Reading a mostly helical, mixed-polarity site: a nanobody against an ArsR family regulator

The target is an ArsR family transcriptional regulator from Ewingella, a member of a family of DNA-binding repressors. The binder is a nanobody, a single antibody domain that meets its target mainly through three loops, CDR1 to CDR3. The site poses a mixed chemical problem. Most of it is helical and lined with small or greasy side chains, but acidic and basic residues interrupt that surface. A binder must therefore cover apolar ground while giving each charge a suitable partner. All structures and effects described here were computed from modelled interfaces; none was measured.

Target sequence: MNENDIFKALADPTRRAIFDKLVAGSMNASALREGMPITQSAMSQHLAVLRNAHLIREEKQGRFVNYDVDPDGVALIAQWLAKYRAFWPERIDSLKTLLKDME

Starting binder sequence: DVQLQESGGGSVQAGGSLTLSCTASGLISPPSLMGWYRQAPGKERELIATITRGGLIFYKDSVQGRFIITRDNTGDNTKSTVTLQMNRLKPEDTAVYYCNTLEMRDLEETWGQGTRVTVSS

A model of the two together, with the target as the first chain:
């Protein structure tokens, strides 16, 4: 997993909100959409991006699919932030500003 | 503003146990992630363990099975406490340990001041 995959996955405030919902517990796509003004198709696309970045995982429960945070995905986020702090300390504020400006 | 108060460090002989505690206060809501990092002299700060708001846990391989992270979000959402119980300590665990919180919505981090842990042979 490279730095660009994590940045791309978390650049979208909707994907950060989805991830934040999942840190509270696993849920299916319909539950994730509650309170979010996005279509089922858009939610599927967001989940695919998060899954492909290895930040979340699918858990099949019969015919239903639940999503959960990948335990290794938590470490990937922490390592990604640590790289910015270690190599680009003057740019961490720029990263936060850039992420806030992305819609 | 979020404030972190750490406690519980000290010196112990190899094979001993210590428990670190960290309370985040001034919160609007419980942080997405809370965790512990450590930094030994001359080494980079490394992630040891982290726990999500919902209780999902990651451990670094070298501490898995010896360290136990727990988290308490009780109260009115203005405080959260994370605890690291460190068992069967080794001299290699000697480091300054830092508590950390992360808010996923804006990627905002807060760090504790650091707590020294010394494990002697």
């Amino acid at each position: 997993m490279n730095e660009n995959d994590i940045f791309k996955a978390l650049a979208d405030p909707t994907r950060r909100a989805i991830f934040d919902k999942l840190v509270a517990g696993s849920m299916n796509a319909s539950a994730l959409r509650e309170g979010m003004p996005i279509t089922q198709s858009a939610m599927s696309q967001h989940l695919a991006v998060l899954r492909n970045a290895h930040l979340i995982r699918e858990e099949k429960q019969g015919r239903f699919v639940n999503y959960d945070v990948d335990p290794d995905g938590v470490a990937l986020i922490a390592q990604w932030l640590a790289k910015y702090r270690a190599f680009w300390p003057e740019r961490i504020d720029s990263l936060k500003t850039l992420l806030k400006d992305m819609e | 503003d979020v404030q972190l108060q750490e406690s519980g460090g000290g010196s112990v002989q190899a094979g001993g146990s210590l428990t670190l505690s960290c309370t985040a206060s001034g919160l609007i809501s419980p942080p997405s992630l809370m965790g512990w990092y450590r930094q030994a002299p001359g080494k980079e700060r490394e992630l040891i363990a982290t726990i999500t708001r919902g209780g999902l846990i990651f451990y670094k391989d070298s501490v898995q099975g010896r360290f136990i992270i727990t988290r308490d979000n009780t109260g009115d959402n203005t405080k959260s406490t994370v605890t690291l119980q460190m068992n069967r300590l080794k001299p290699e665990d000697t480091a300054v340990y830092y508590c950390n919180t992360l808010e996923m919505r804006d990627l905002e981090e807060t760090w504790g001041q650091g707590t020294r842990v010394t494990v002697s042979s």

Residues are numbered sequentially along each chain. In the starting model, binder Arg53 and Arg105 both formed salt bridges with target Asp20, while binder Glu109 paired with target Arg85. Binder Met104 covered target Leu10, Phe19 and Ile77, and binder Leu56 lay against target Val69 and Pro71. This design was the first baseline.

1. The M104V, E109Q variant of the binder lost affinity by a wide margin, according to the prediction, and the baseline was retained. Both positions are in CDR3. Met104 had covered target Leu10, Phe19 and Ile77; Val104 touched only Ala75. Glu109 had rested on Leu81 and paired with Arg85, whereas Gln109 made only slight contact with Ala82. The binder also adopted a different pose. The shorter valine probably covered less of the greasy surface, although the pair alone could not apportion the loss.

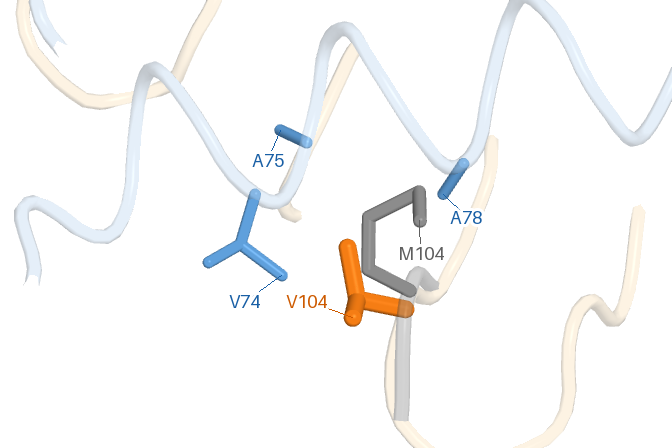
M104V, with the old side chain in gray, the new one in orange and target residues Val74, Ala75 and Ala78 in blue. Each close-up shows one of several predicted models, with close polar atoms joined by dashes; a bond that most other predictions lack is treated as absent in the text.

2. Annotation for L102M, R105E: strongly affinity-reducing, as computed. The baseline stood. In CDR3, Leu102 had rested on target Leu81, while Arg105 had paired with Asp20, touched Ala17 and made a hydrogen bond to Arg16 through its own backbone. No reliable placement emerged for the variant, so its new contacts could not be read. A likely contributor was charge: Glu105 would bring a negative group toward the negative Asp20.

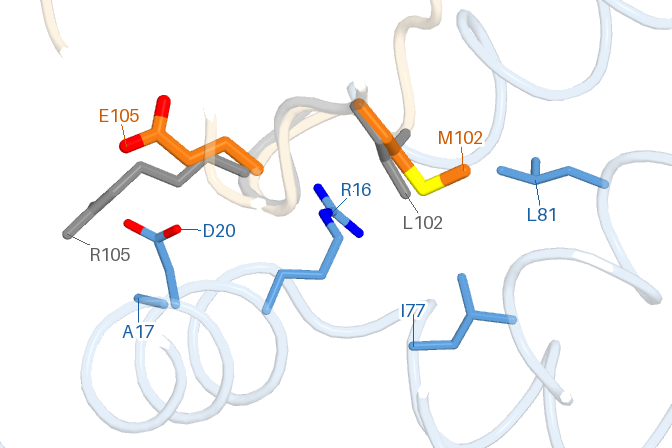
L102M and R105E, shown with target residues Arg16, Ala17, Asp20, Ile77 and Leu81.

3. Record for R53M. Predicted outcome: a large loss of affinity, with no change of baseline. Arg53, in CDR2, had formed a salt bridge with target Asp20, hydrogen-bonded to that residue's backbone and lain against Val23. The model gave no trustworthy pose for Met53. Methionine is long enough to offer apolar contact but carries no charge, so the loss of a partner for Asp20 is the probable reason.

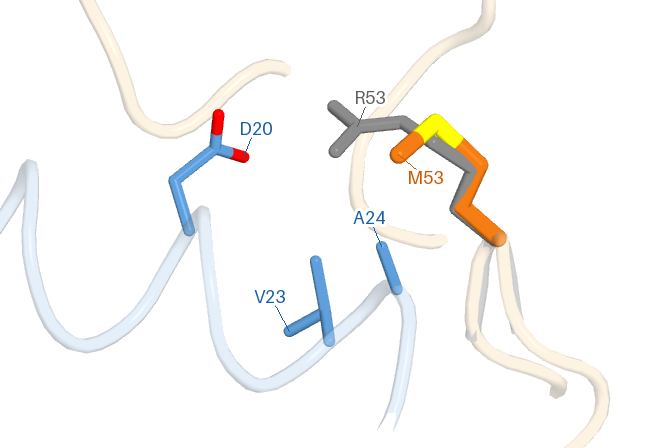
R53M, shown with target residues Asp20, Val23 and Ala24.

4. The G54Y, D106Q variant of the binder was predicted to engage the target far less strongly than the baseline did, and it was set aside. Gly54, in CDR2, had shared a backbone-to-backbone hydrogen bond with target Val23; Asp106, in CDR3, had made only marginal contact with Arg16. The variant's pose was too uncertain to interpret. The bulk of tyrosine at a glycine position may have been hard to accommodate, but the two replacements were not separated.

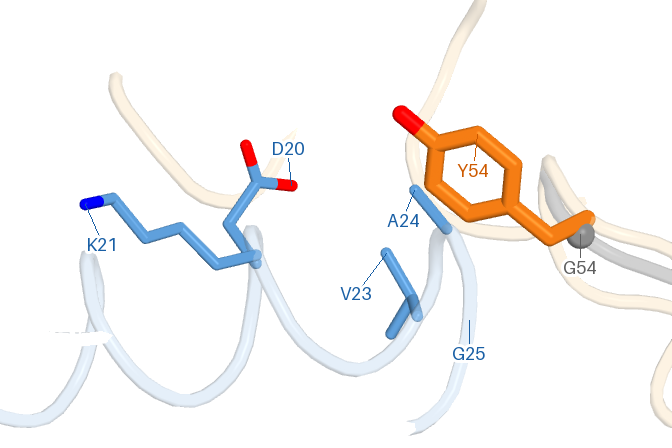
G54Y, shown with target residues Asp20, Lys21, Val23, Ala24 and Gly25.

5. The T50D, L56V variant of the binder lost much of its affinity in the prediction, leaving the baseline in place. Both residues belong to CDR2. Thr50 had rested on target Val74, and Leu56 on Val69 and Pro71. The modelled complex was not dependable enough to show what replaced those contacts. Placing a charged aspartate near an apolar valine was plausibly unfavorable, while the shorter Val56 may also have contributed.

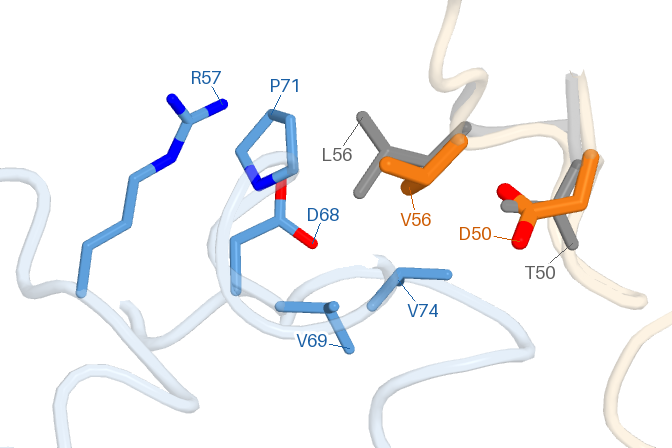
T50D and L56V, shown with target residues Arg57, Asp68, Val69, Pro71 and Val74.

6. Annotation for T52Y, I57V: affinity-reducing by prediction, and severely so. The baseline was unchanged. Thr52, in CDR2, had touched target Val23 and hydrogen-bonded to its backbone through the side chain. Its neighbor Ile57 had made only a glancing contact with Pro71. The variant had no well-defined pose. Tyrosine's much greater size at position 52 is a reasonable suspect, though the pairing leaves this unproved.

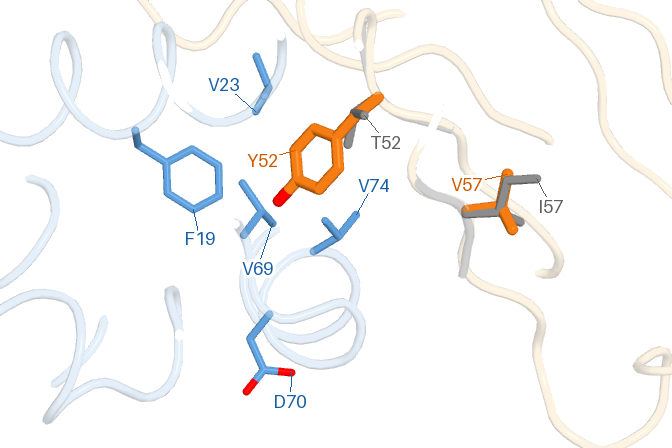
T52Y and I57V, shown with target residues Phe19, Val23, Val69, Asp70 and Val74.

7. Record for R53Y. Predicted outcome: a large loss of affinity; the baseline carried on. This variant returned to the CDR2 arginine that had paired with target Asp20, bonded to its backbone and touched Val23. Again the model could not place the binder with confidence. Tyrosine can form hydrogen bonds and offers an aromatic ring, but it lacks arginine's positive charge, which is probably what Asp20 required.

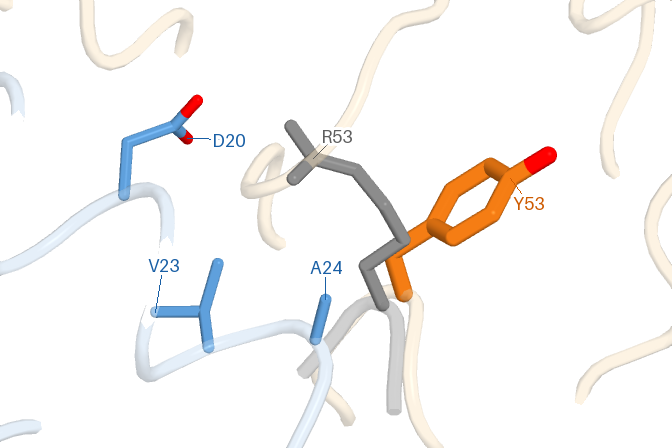
R53Y, shown with target residues Asp20, Val23 and Ala24.

8. The L33A, T52R variant of the binder was predicted to engage the target much less strongly than the baseline did, so neither replacement was kept. Leu33, in CDR1, had lain against target Val74; Thr52, in CDR2, had contacted Val23 and hydrogen-bonded to its backbone. No dependable pose was obtained. The small alanine would offer less apolar surface, and the large arginine may have fitted poorly at position 52; their shares remain unknown.

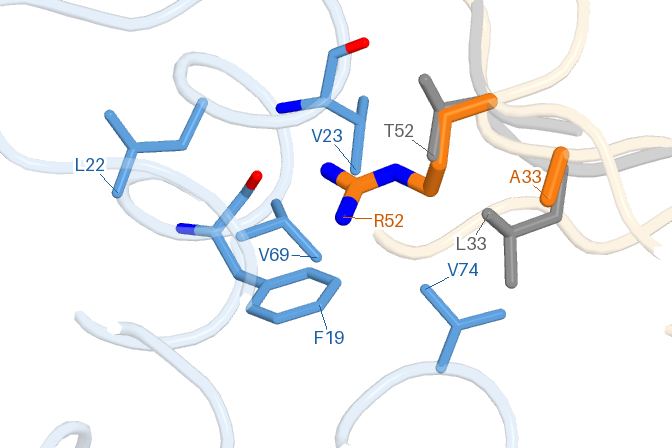
L33A and T52R, shown with target residues Phe19, Leu22, Val23, Val69 and Val74.

9. The S32D, L56H variant of the binder lost affinity in the prediction, a clear but less extreme drop, and the baseline remained. Ser32, in CDR1, had hydrogen-bonded to target Asp20; Asp32 instead touched Ala75. In CDR2, Leu56 had covered Val69 and Pro71. His56 contacted Met1 and Leu76, and its side chain hydrogen-bonded to the backbone of Met1, while its own backbone bonded to Gln79. The whole pose had shifted. Repulsion between Asp32 and Asp20 may have favored that shift.

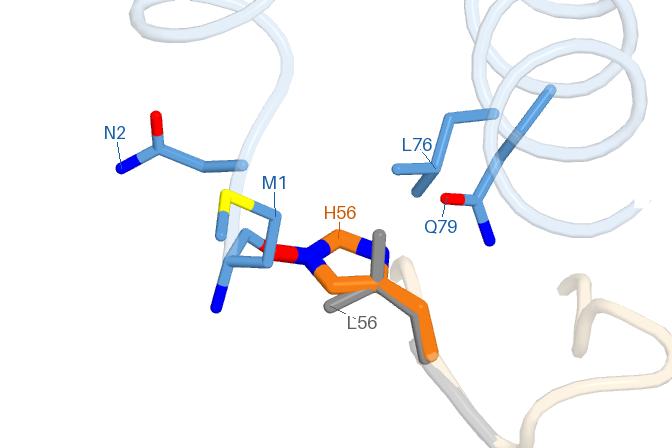
L56H, shown with target residues Met1, Asn2, Leu76 and Gln79.

10. Annotation for E109Q: affinity-enhancing by prediction, a plain improvement, and the variant became the new baseline. In CDR3, Glu109 had touched target Leu81 and paired with Arg85. Gln109 gave up that salt bridge but kept Leu81 and hydrogen-bonded to its backbone. Elsewhere, binder Trp111 gained contact with Ala82, while binder Glu108 lost its salt bridge with Lys96. An uncharged side chain may have suited the greasy Leu81 better. Since E109Q was favorable alone, M104V was the likely source of the loss in variant 1.

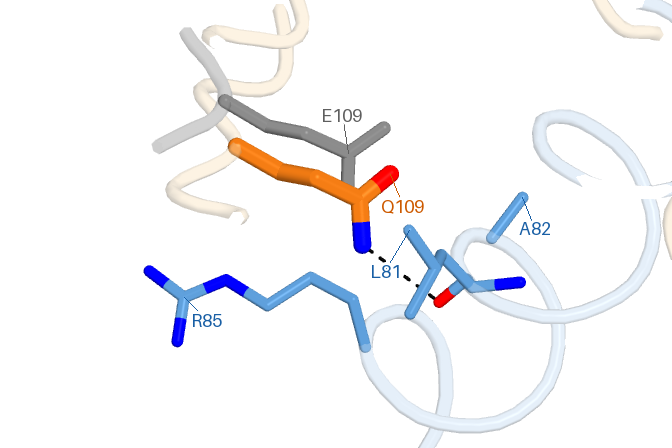
E109Q, shown with target residues Leu81, Ala82 and Arg85.

11. Record for G54V. Predicted outcome: a large loss of affinity, so the baseline holding Gln109 was retained. Gly54, in CDR2, had kept its backbone-to-backbone hydrogen bond with target Val23. With Val54 the model produced no reliable complex. This time the position was changed by itself, so the loss belonged to the glycine replacement. Even a modest branched side chain was apparently too large there.

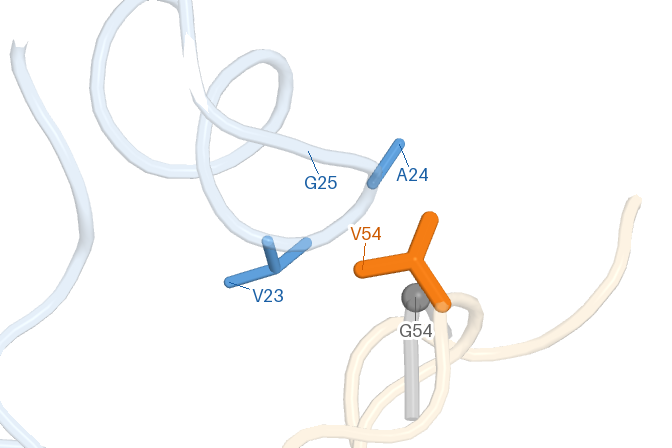
G54V, shown with target residues Val23, Ala24 and Gly25.

12. The L56K, F58I variant of the binder was predicted to engage the target more strongly than the baseline did, and it became the new baseline. Both positions are in CDR2. Leu56 had covered target Val69 and Pro71; Lys56 kept Val69 and added a salt bridge with Asp68. Phe58 had touched Ala75; Ile58 touched both Ala75 and Pro71. Binder Arg45, Thr50 and Leu107 gained contacts with Ala82, Ala78 and Ile92, while Leu33, Leu47 and Thr52 lost some. The opposite charges of Lys56 and Asp68 offer a plausible reason, but the gain belongs to the pair.

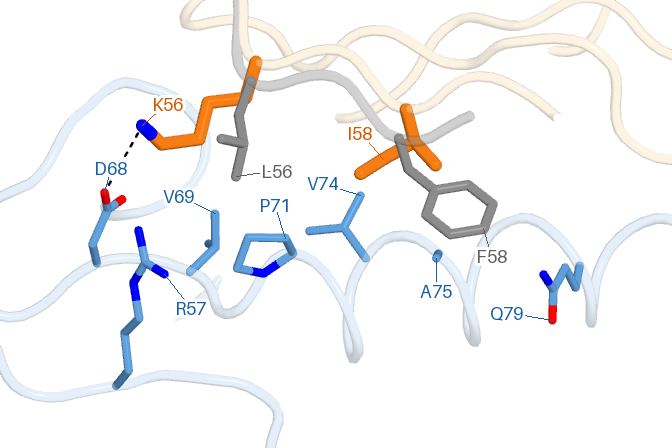
L56K and F58I, shown with target residues Arg57, Asp68, Val69, Pro71, Val74, Ala75 and Gln79.

13. The Q109Y variant of the binder lost affinity heavily, as predicted against the baseline, which was kept. In that baseline, Gln109 of CDR3 rested on target Leu81 and Trp88. Tyr109 left the model without a settled pose. Tyrosine is uncharged, like glutamine, and its ring might seem suited to Trp88, so its greater bulk is the more probable difficulty.

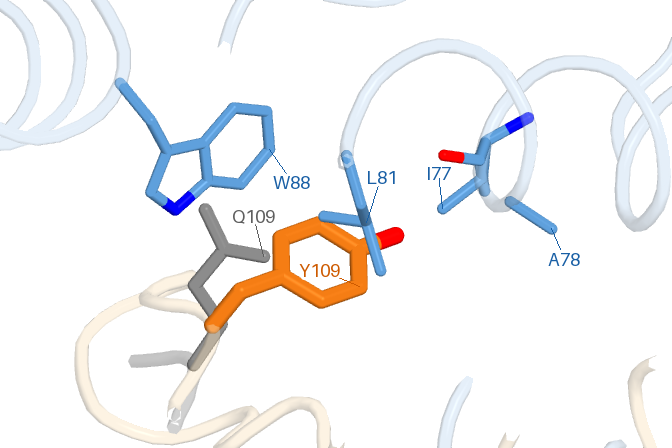
Q109Y, shown with target residues Ile77, Ala78, Leu81 and Trp88.

14. Annotation for S29F: strongly affinity-reducing by prediction, with the baseline unchanged. Ser29, in CDR1, had no lasting contact with the target, and the model found no convincing pose for the Phe29 variant. The contacts do not explain the result.

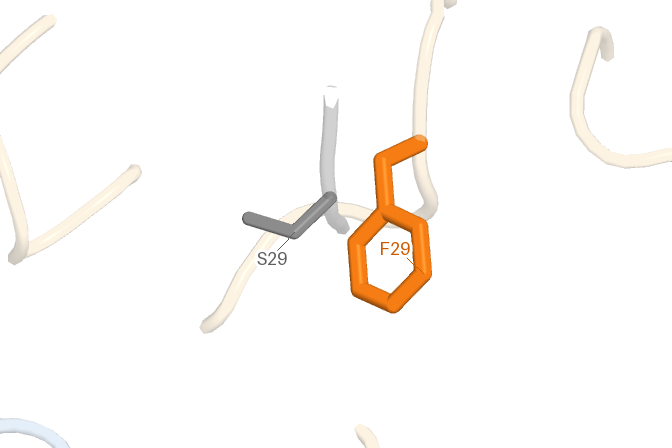
S29F, in a region where no target residue lies close enough to be drawn.

15. Record for G54S, E103T. Predicted outcome: a large loss of affinity; the baseline was retained. In CDR2, Ser54 preserved glycine's backbone bond with target Val23, added a side-chain hydrogen bond to that residue's backbone and touched Ala24. In CDR3, Thr103 removed a negative charge that had sat near the negative Asp20. Against these apparent benefits, binder Thr52 lost its hydrogen bond to Val23. That single loss hardly accounts for so large a drop, which the contacts leave largely unexplained.

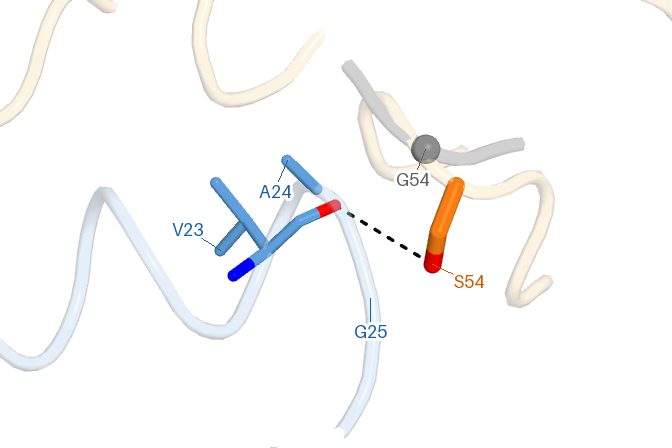
G54S, shown with target residues Val23, Ala24 and Gly25.

16. The L107I variant of the binder was predicted to engage the target about as strongly as the baseline did, and the baseline was not replaced. In CDR3, Leu107 had touched target Arg16 and Ile92 and bonded to Trp88 through its backbone. Ile107 kept only the Arg16 contact. Leucine and isoleucine are similar in size and polarity, which may explain the tolerance, although the lost contacts might have suggested a cost.

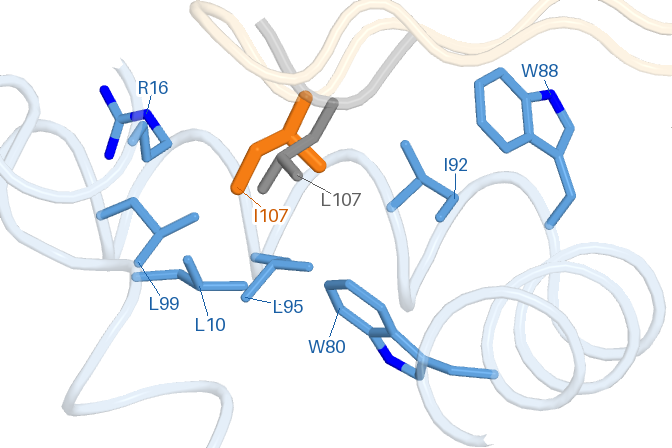
L107I, shown with target residues Leu10, Arg16, Trp80, Trp88, Ile92, Leu95 and Leu99.

The best design overall was therefore the baseline established by variant 12. It carried E109Q, L56K and F58I, and was predicted to bind far more strongly than the starting binder.

Final binder sequence: DVQLQESGGGSVQAGGSLTLSCTASGLISPPSLMGWYRQAPGKERELIATITRGGKIIYKDSVQGRFIITRDNTGDNTKSTVTLQMNRLKPEDTAVYYCNTLEMRDLEQTWGQGTRVTVSS

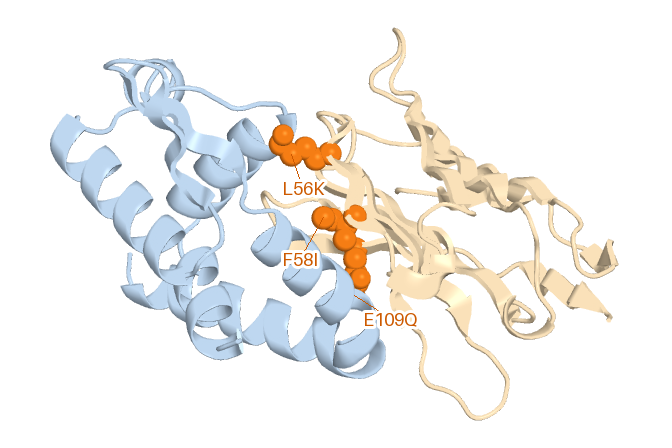
The whole final complex, with the target in pale blue, the binder in pale orange and the side chains that differ from the start as orange spheres.

What the predictions favored was a binder that matched this site's charges without crowding its close contacts. At position 53, arginine was the clearest requirement: neither methionine nor tyrosine replaced its charge opposite target Asp20. Arg105 appeared to serve the same acid, though its replacement was tested only alongside L102M. Position 54 favored glycine. Valine failed there alone, while tyrosine and serine failed in pairs. Thr52 also seemed best left small, with the same caution about paired changes.

Across the apolar surface, Met104 appeared valuable for reaching Leu10 and Phe19, and Leu107 could become isoleucine at little predicted cost. Position 109 favored glutamine over both the charged glutamate and the bulky tyrosine. At the CDR2 edge, Lys56 and Ile58 worked as a pair, joining a charge for Asp68 to apolar contact with Val69, Pro71 and Ala75; their separate contributions are unknown.

The predictions thus advised against removing positive charge near Asp20, adding negative charge there, or placing bulk at position 54. Glu103 still sat near Asp20 in the final model, but whether changing it alone would help remained untested. Ser29 added a last caution: a residue without target contacts was not necessarily free to change.